User: An arginine sits on a loop in this site, on an SHSP domain-containing protein from Candidatus Lokiarchaeota. How does my nanobody meet it?

Target: MSTVEKEKEMVEKKEEVAESKKSEEEIKYRIRPTRYLNYDCIENKWEMEFHLPGVPKENVKFKILNDAYSLEAKRDQALYHSSEYLPFEIDTDSVKAEYNNGLLYVSGKIKDPMADAVEIKLN

Starting nanobody: QVQLQESGGGLVQAGGSLRLSCAASGSISDFIAGGWYRQAPGKQRELVAAIFSDGNTEYANSVKGRFTISRDNAANTVYLQMNSLKPEDTAVYYCNVIYEDSSYWGDPYWGQGTQVTVSS

In silico complex, binder last:
Amino acid sequence: MSTVEKEKEMVEKKEEVAESKKSEEEIKYRIRPTRYLNYDCIENKWEMEFHLPGVPKENVKFKILNDAYSLEAKRDQALYHSSEYLPFEIDTDSVKAEYNNGLLYVSGKIKDPMADAVEIKLN
Amino acid sequence: QVQLQESGGGLVQAGGSLRLSCAASGSISDFIAGGWYRQAPGKQRELVAAIFSDGNTEYANSVKGRFTISRDNAANTVYLQMNSLKPEDTAVYYCNVIYEDSSYWGDPYWGQGTQVTVSS
């Protein structure tokens, strides 16, 4: 195989891979998923659900921090995105997530608000 | 901004058919997607069917072959044709539509729900 034929073959493979990646990563729609949030500061419990029609489980990425979450979910040409701060801190070890039929259900406990409390001296 | 009017629910015997309609009005923009969810007593809400602006559709496995989602662009209406209904299809059905806002993000709108009851 001549050097020219090798270079042409490599260019064709590069173009095929690039077109495949662009096709898989091409986003035509950016959607704010419907979210429901319920929490109870007396029982220190919270739950959320997100509606992600048509998104396969392996394409759902859900991350949490102490008082925030980030959701990205991709289906074909649609990207669902939601990132918000919560009105409470999350006990991150307590978090459970289930995904069924385009519904992401997440639940957990609220971190004890007094866990890091410091008593203030009165004068 | 967008108001949804759901209709077509009711009581039907097993094996029967119903057609749900979800008509959008108000400040209508570019349609991105529409769909139907349902919730039976004591169960979580589940996706039934979805339709995207390019015509692609998706169905829950439990309704494939029996239900058909469609859209009339001129009427801003999403339909769910439900055939061969089973008692297991009994639920409140919620319409969801997604329209593009001025920042080019899709914003979802929900109907109030319509009861479908399938008697054996």
């Amino acid at each position: 195989m001549s050097t020219v034929e090798k270079e042409k073959e490599m260019v064709e493979k590069k173009e095929e891979v690039a077109e495949s990646k662009k096709s898989e990563e091409e986003i035509k729609y950016r959607i704010r998923p419907t979210r429901y949030l319920n929490y109870d500061c007396i029982e220190n419990k919270w739950e959320m659900e997100f509606h992600l029609p048509g998104v396969p489980k392996e394409n759902v990425k859900f991350k949490i921090l102490n008082d925030a979450y980030s959701l990205e979910a991709k289906r074909d040409q649609a990207l669902y995105h939601s990132s918000e701060y919560l009105p409470f801190e999350i006990d991150t070890d307590s978090v459970k997530a289930e995904y069924n039929n385009g519904l992401l259900y997440v639940s957990g406990k609220i971190k004890d608000p007094m866990a890091d409390a410091v008593e203030i001296k009165l004068n | 901004q967008v108001q949804l009017q759901e209709s077509g629910g009711g009581l039907v015997q097993a094996g029967g058919s119903l057609r749900l309609s979800c008509a959008a009005s108000g400040s209508i923009s570019d349609f991105i997607a529409g769909g139907w969810y349902r919730q039976a007593p004591g169960k979580q809400r589940e996706l039934v069917a979805a339709i995207f602006s390019d015509g692609n559709t998706e169905y829950a496995n439990s309704v494939k072959g029996r239900f058909t989602i469609s859209r009339d662009n001129a009427a801003n209406t999403v339909y769910l044709q439900m055939n061969s209904l089973k008692p297991e299809d009994t639920a409140v059905y919620y319409c969801n539509v997604i329209y593009e806002d001025s920042s080019y993000w899709g914003d979802p709108y929900w109907g109030q729900g319509t009861q479908v009851t399938v008697s054996s």

Model: With each chain numbered sequentially, that is target Arg32, which forms salt bridges with Asp101 and Asp107 in the binder's CDR3. Every structure and binding effect here is a computed prediction, not a measurement.

User: Taking that nanobody as the reference, what does the replacement Asp101Trp do?

Model: Predicted binding is reduced, and the variant has no reliable pose. Losing a negative charge beside target Arg32 is a plausible cause.

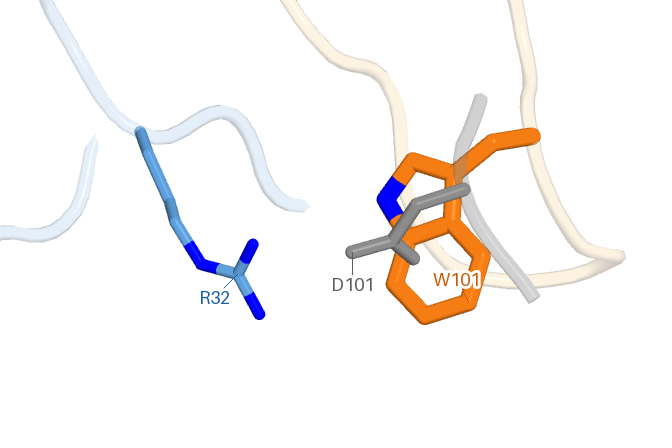
Asp101Trp beside target Arg32, with the old side chain gray, the new one orange and target residues blue. Each close-up shows one of several predicted models, with close polar atoms joined by dashes; the text follows the consensus of the predictions, so the two can differ.

User: Trp105 in CDR3 lies against target Arg30, Ile31, Arg32 and His81. What about Trp105Phe?

Model: The predicted effect is negative. The binder's placement becomes uncertain, perhaps because the smaller ring cannot span that patch.

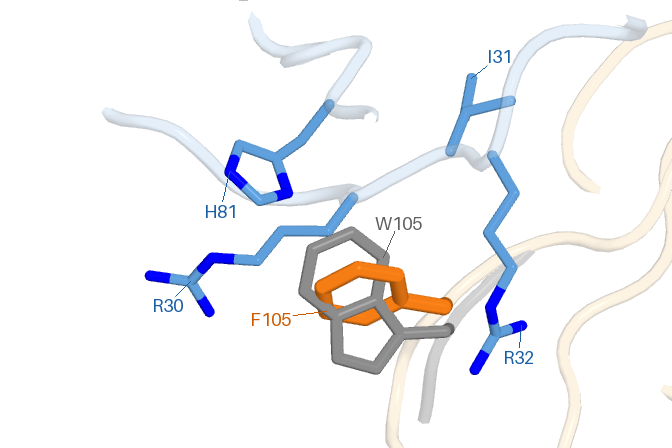
Trp105Phe with target Arg30, Ile31, Arg32 and His81.

User: And Ile32Phe in CDR1, where isoleucine touches target Tyr29 and Ile31?

Model: Predicted binding is essentially unchanged, so the reference stays. Phenylalanine keeps both partners and reaches target Ala78. Other contacts come and go, with binder Asp101 losing its salt bridge, so gains and losses may cancel.

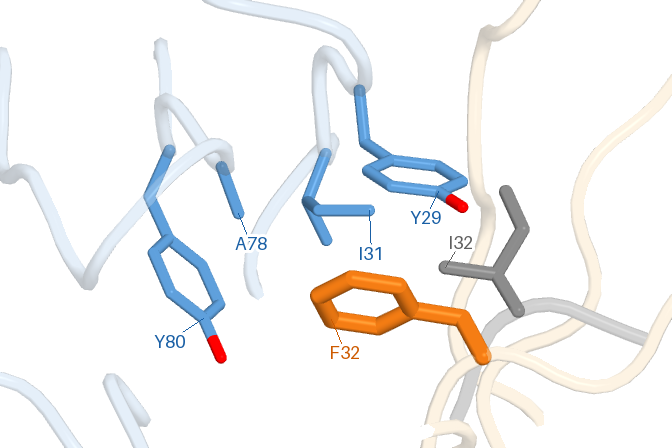
Ile32Phe with target Tyr29, Ile31, Ala78 and Tyr80.

User: Asn56 in CDR2 has no lasting target contact. How does Asn56Gly fare?

Model: It is computed to be favorable and becomes the reference. Glycine has no lasting contact either, while binder Phe52 gains target Pro53 and binder Glu58 loses its salt bridge to target Arg75. Glycine may ease the CDR2 turn, though the contacts leave the cause open.

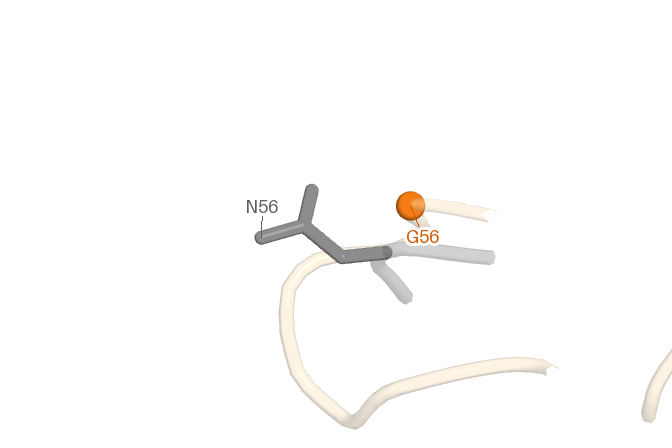
Asn56Gly, with no target residue near enough to show.

User: Pro108 in CDR3 rests on target Thr34. What follows from Pro108Glu?

Model: Predicted binding is greatly reduced, with no dependable pose. Proline's rigidity probably helps position nearby Gly106, whose backbone hydrogen-bonds to the target's.

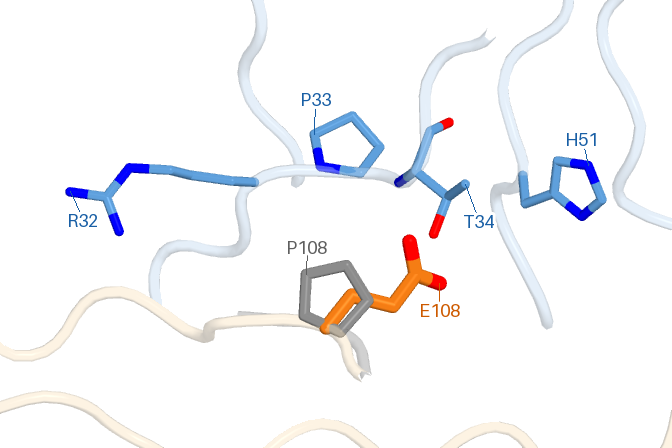
Pro108Glu overlaid on the earlier pose, with target Arg32, Pro33, Thr34 and His51.

User: What about Ile98Leu, at a CDR3 position touching target Ile31?

Model: The predicted effect is strongly negative, and the docking becomes uncertain. Leucine is similarly hydrophobic but branches farther from the backbone, so shape may matter here.

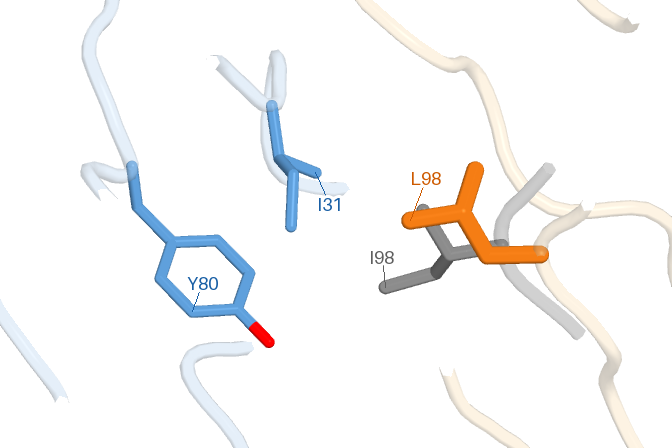
Ile98Leu with target Ile31 and Tyr80.

User: Phe52 in CDR2 sits against target Pro53, Gly54 and Arg75. How does Phe52Tyr compare?

Model: It is computed to be highly unfavorable, leaving no trustworthy pose. The added hydroxyl may lack room or a hydrogen-bond partner.

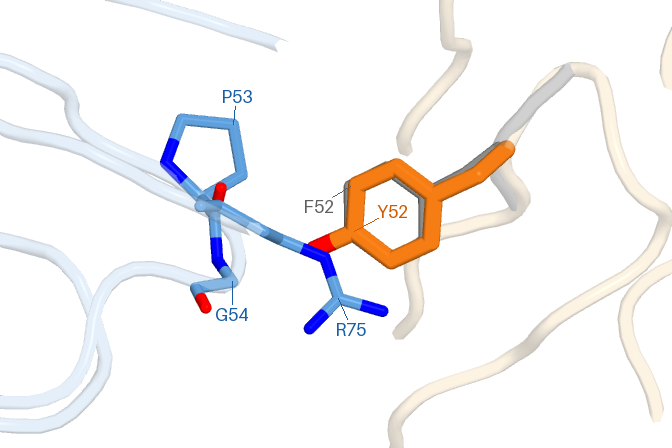
Phe52Tyr overlaid on the earlier pose, with target Pro53, Gly54 and Arg75.

User: Its neighbor Ser53 only grazes target Tyr29. What does Ser53Tyr do?

Model: Predicted binding is greatly improved, making this variant the reference. The tyrosine lies against target Tyr29 and hydrogen-bonds to the backbone of target Gln77. A broad ring with a polar tip seems to suit this spot, outweighing binder Glu58's lost hydrogen bond to the backbone of target Gly54.

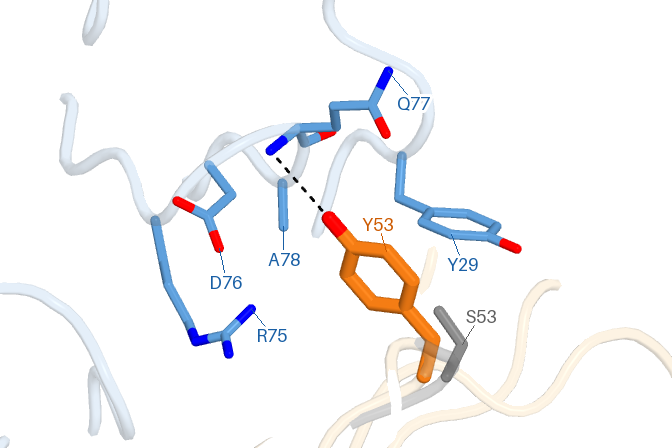
Ser53Tyr with target Tyr29, Arg75, Asp76, Gln77 and Ala78.

User: With Tyr53 beside it, binder Phe52 still meets target Pro53, Gly54 and Arg75. What about Phe52Tyr now?

Model: Again the predicted effect is strongly negative, with no clear placement. The repeat suggests that the hydroxyl itself fits poorly.

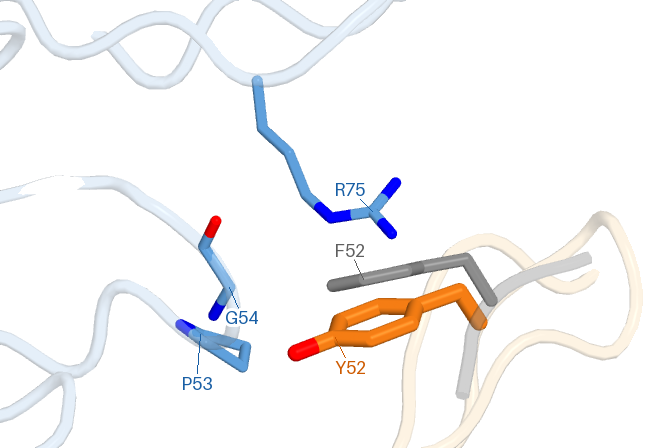
Phe52Tyr with target Pro53, Gly54 and Arg75.

User: Binder Ile32 still touches target Tyr29 and Ile31. And Ile32Trp?

Model: Predicted binding is sharply reduced. Tryptophan keeps those partners, reaches target Arg75, Asp76 and Ala78, and hydrogen-bonds to target Tyr80. However, binder Tyr53 loses its hold on target Tyr29 and Gln77, and binder Leu47 leaves target Pro53. Phenylalanine is tolerated in the earlier Ser53 design, so this larger ring probably competes with Tyr53 for space.

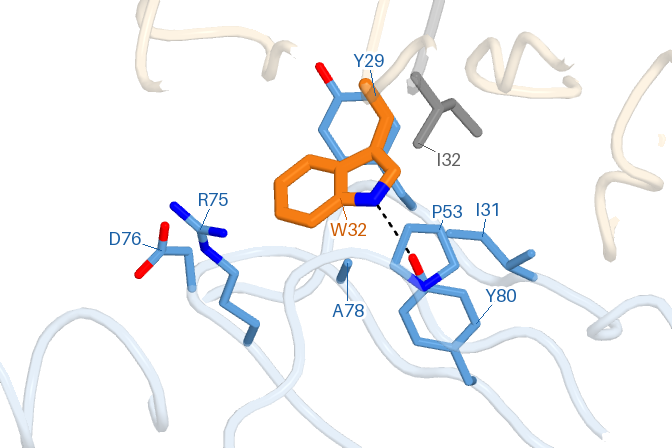
Ile32Trp with target Tyr29, Ile31, Pro53, Arg75, Asp76, Ala78 and Tyr80.

User: Ser29 in CDR1 makes no consistent target contact. What happens with Ser29Gly?

Model: The predicted effect is positive, and the replacement joins the reference. Glycine makes no consistent contact either, so contacts do not explain the gain. It might let CDR1 settle with less strain.

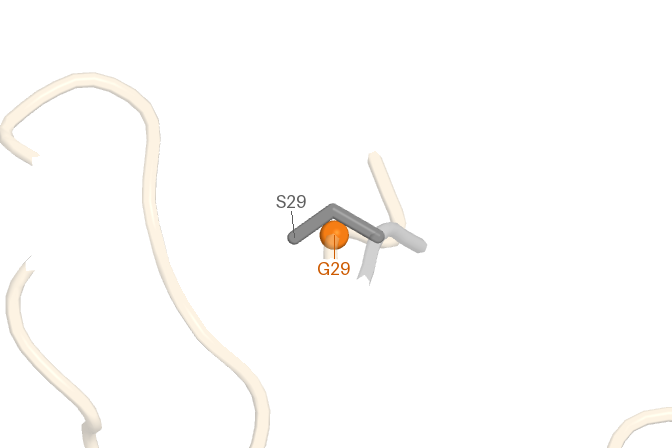
Ser29Gly, with no target residue close enough to draw.

User: What about Asp107Gly, where the aspartate pairs with target Arg32?

Model: That is computed to be very unfavorable, and the pose is unresolved. Glycine removes the charge and may also loosen CDR3, so either could be responsible.

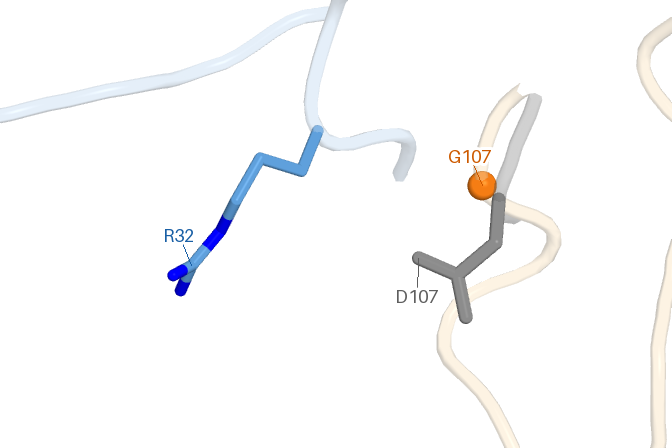
Asp107Gly with target Arg32.

User: Phe31 in CDR1 just brushes target Tyr29. How does Phe31Asn do?

Model: Predicted binding is much reduced, with no convincing pose. So light a contact hardly explains that, but the ring may support CDR1's own shape.

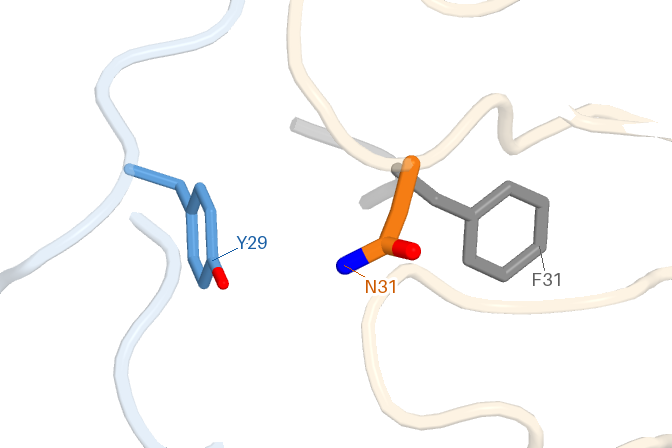
Phe31Asn with target Tyr29.

User: And Asp101Glu, at the other salt bridge to target Arg32?

Model: The predicted effect is strongly negative. Glutamate keeps the charge but holds no stable target contact. Since tryptophan also fares worse, the position seems to need aspartate's short reach as well as its charge.

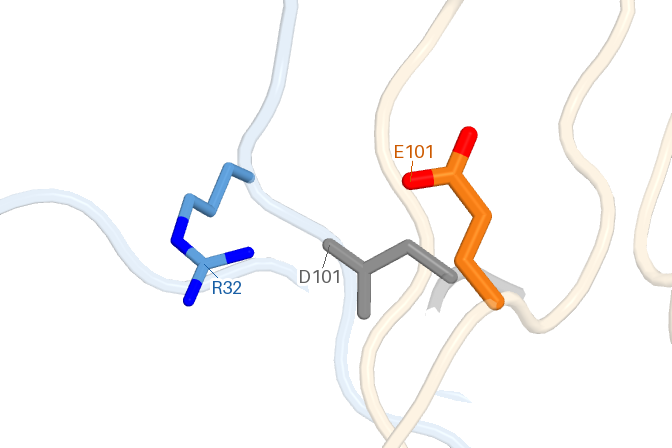
Asp101Glu with target Arg32.

User: Binder Ile98 now touches target Ile31 and Tyr80. What does Ile98Leu do in this reference?

Model: It is again computed to be highly unfavorable. Leucine retains both partners, but binder Asp30 loses its hydrogen bond and packing with target Tyr29. The different branching may disturb neighboring CDR1.

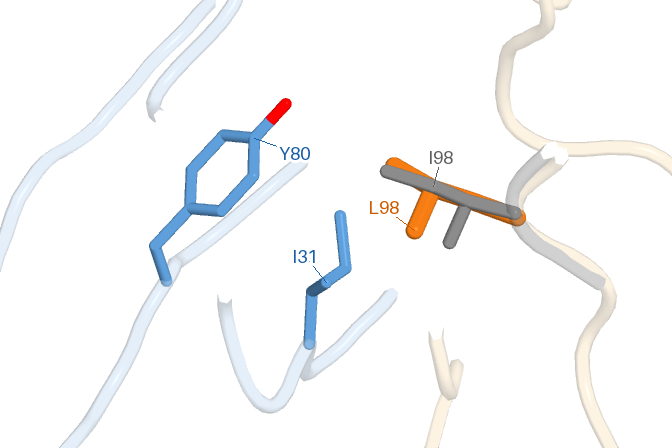
Ile98Leu with target Ile31 and Tyr80.

User: Glu58 in CDR2 has only marginal contact with target Gly54. What about Glu58Thr?

Model: Predicted binding is about unchanged, so the reference keeps glutamate. Threonine skims target Asn101, and binder Leu47 gains packing there. Position 58 appears to contribute little with either side chain.

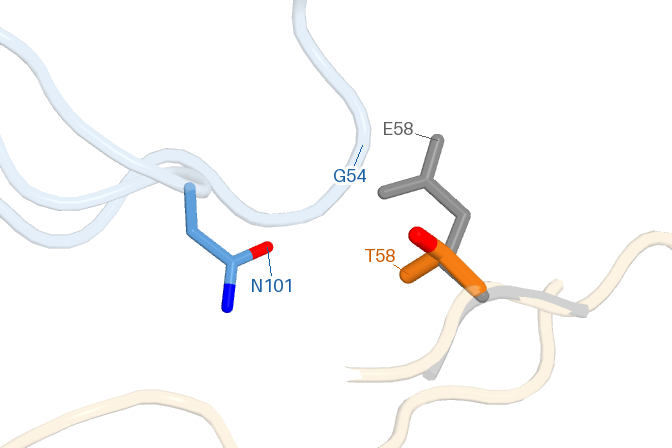
Glu58Thr with target Gly54 and Asn101.

User: Which design comes out best overall?

Model: The one carrying Ser29Gly, Ser53Tyr and Asn56Gly. Its predicted binding is greatly improved over the start, and its interface is modelled with confidence.

Its sequence: QVQLQESGGGLVQAGGSLRLSCAASGSIGDFIAGGWYRQAPGKQRELVAAIFYDGGTEYANSVKGRFTISRDNAANTVYLQMNSLKPEDTAVYYCNVIYEDSSYWGDPYWGQGTQVTVSS

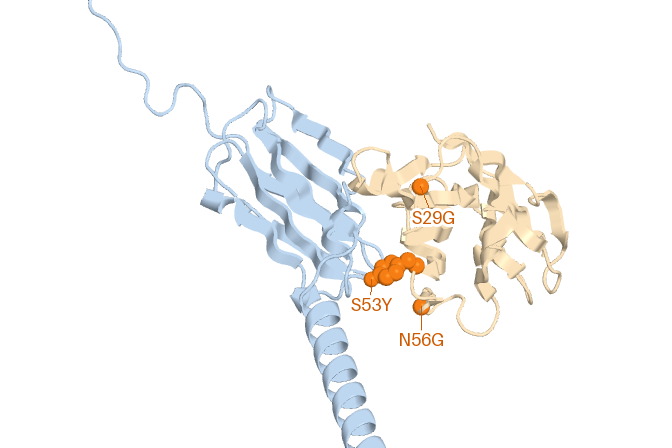
The whole final complex, with the target pale blue, the binder pale orange and the side chains that differ from the start as orange spheres.

User: So what does this target want from a binder?

Model: The predictions favor a CDR3 whose Gly106 pairs with the backbone of target Arg30 and Arg32. Around it, they favor the short acids Asp101 and Asp107 for target Arg32, the broad Trp105 along that stretch, and Pro108 against target Thr34. Framework residues Tyr37, Gln44, Leu47 and Trp110 add contacts, though no variant tests them.

Around target Tyr29, Ile31 and Tyr80, they favor binder Ile32 and Ile98, plus Tyr53, which combines packing with hydrogen bonds. Binder Phe52 supplies a plain aromatic ring against target Pro53, Gly54 and Arg75. Away from direct contact, glycine is preferred at binder positions 29 and 56.

In the binder, the predictions argue against a hydroxyl on Phe52, tryptophan at 32 alongside Tyr53, a smaller ring at 105, and giving up Phe31, Asp107 or Pro108. They also disfavor leucine at 98 and glutamate at 101, which keep the chemistry but change the shape.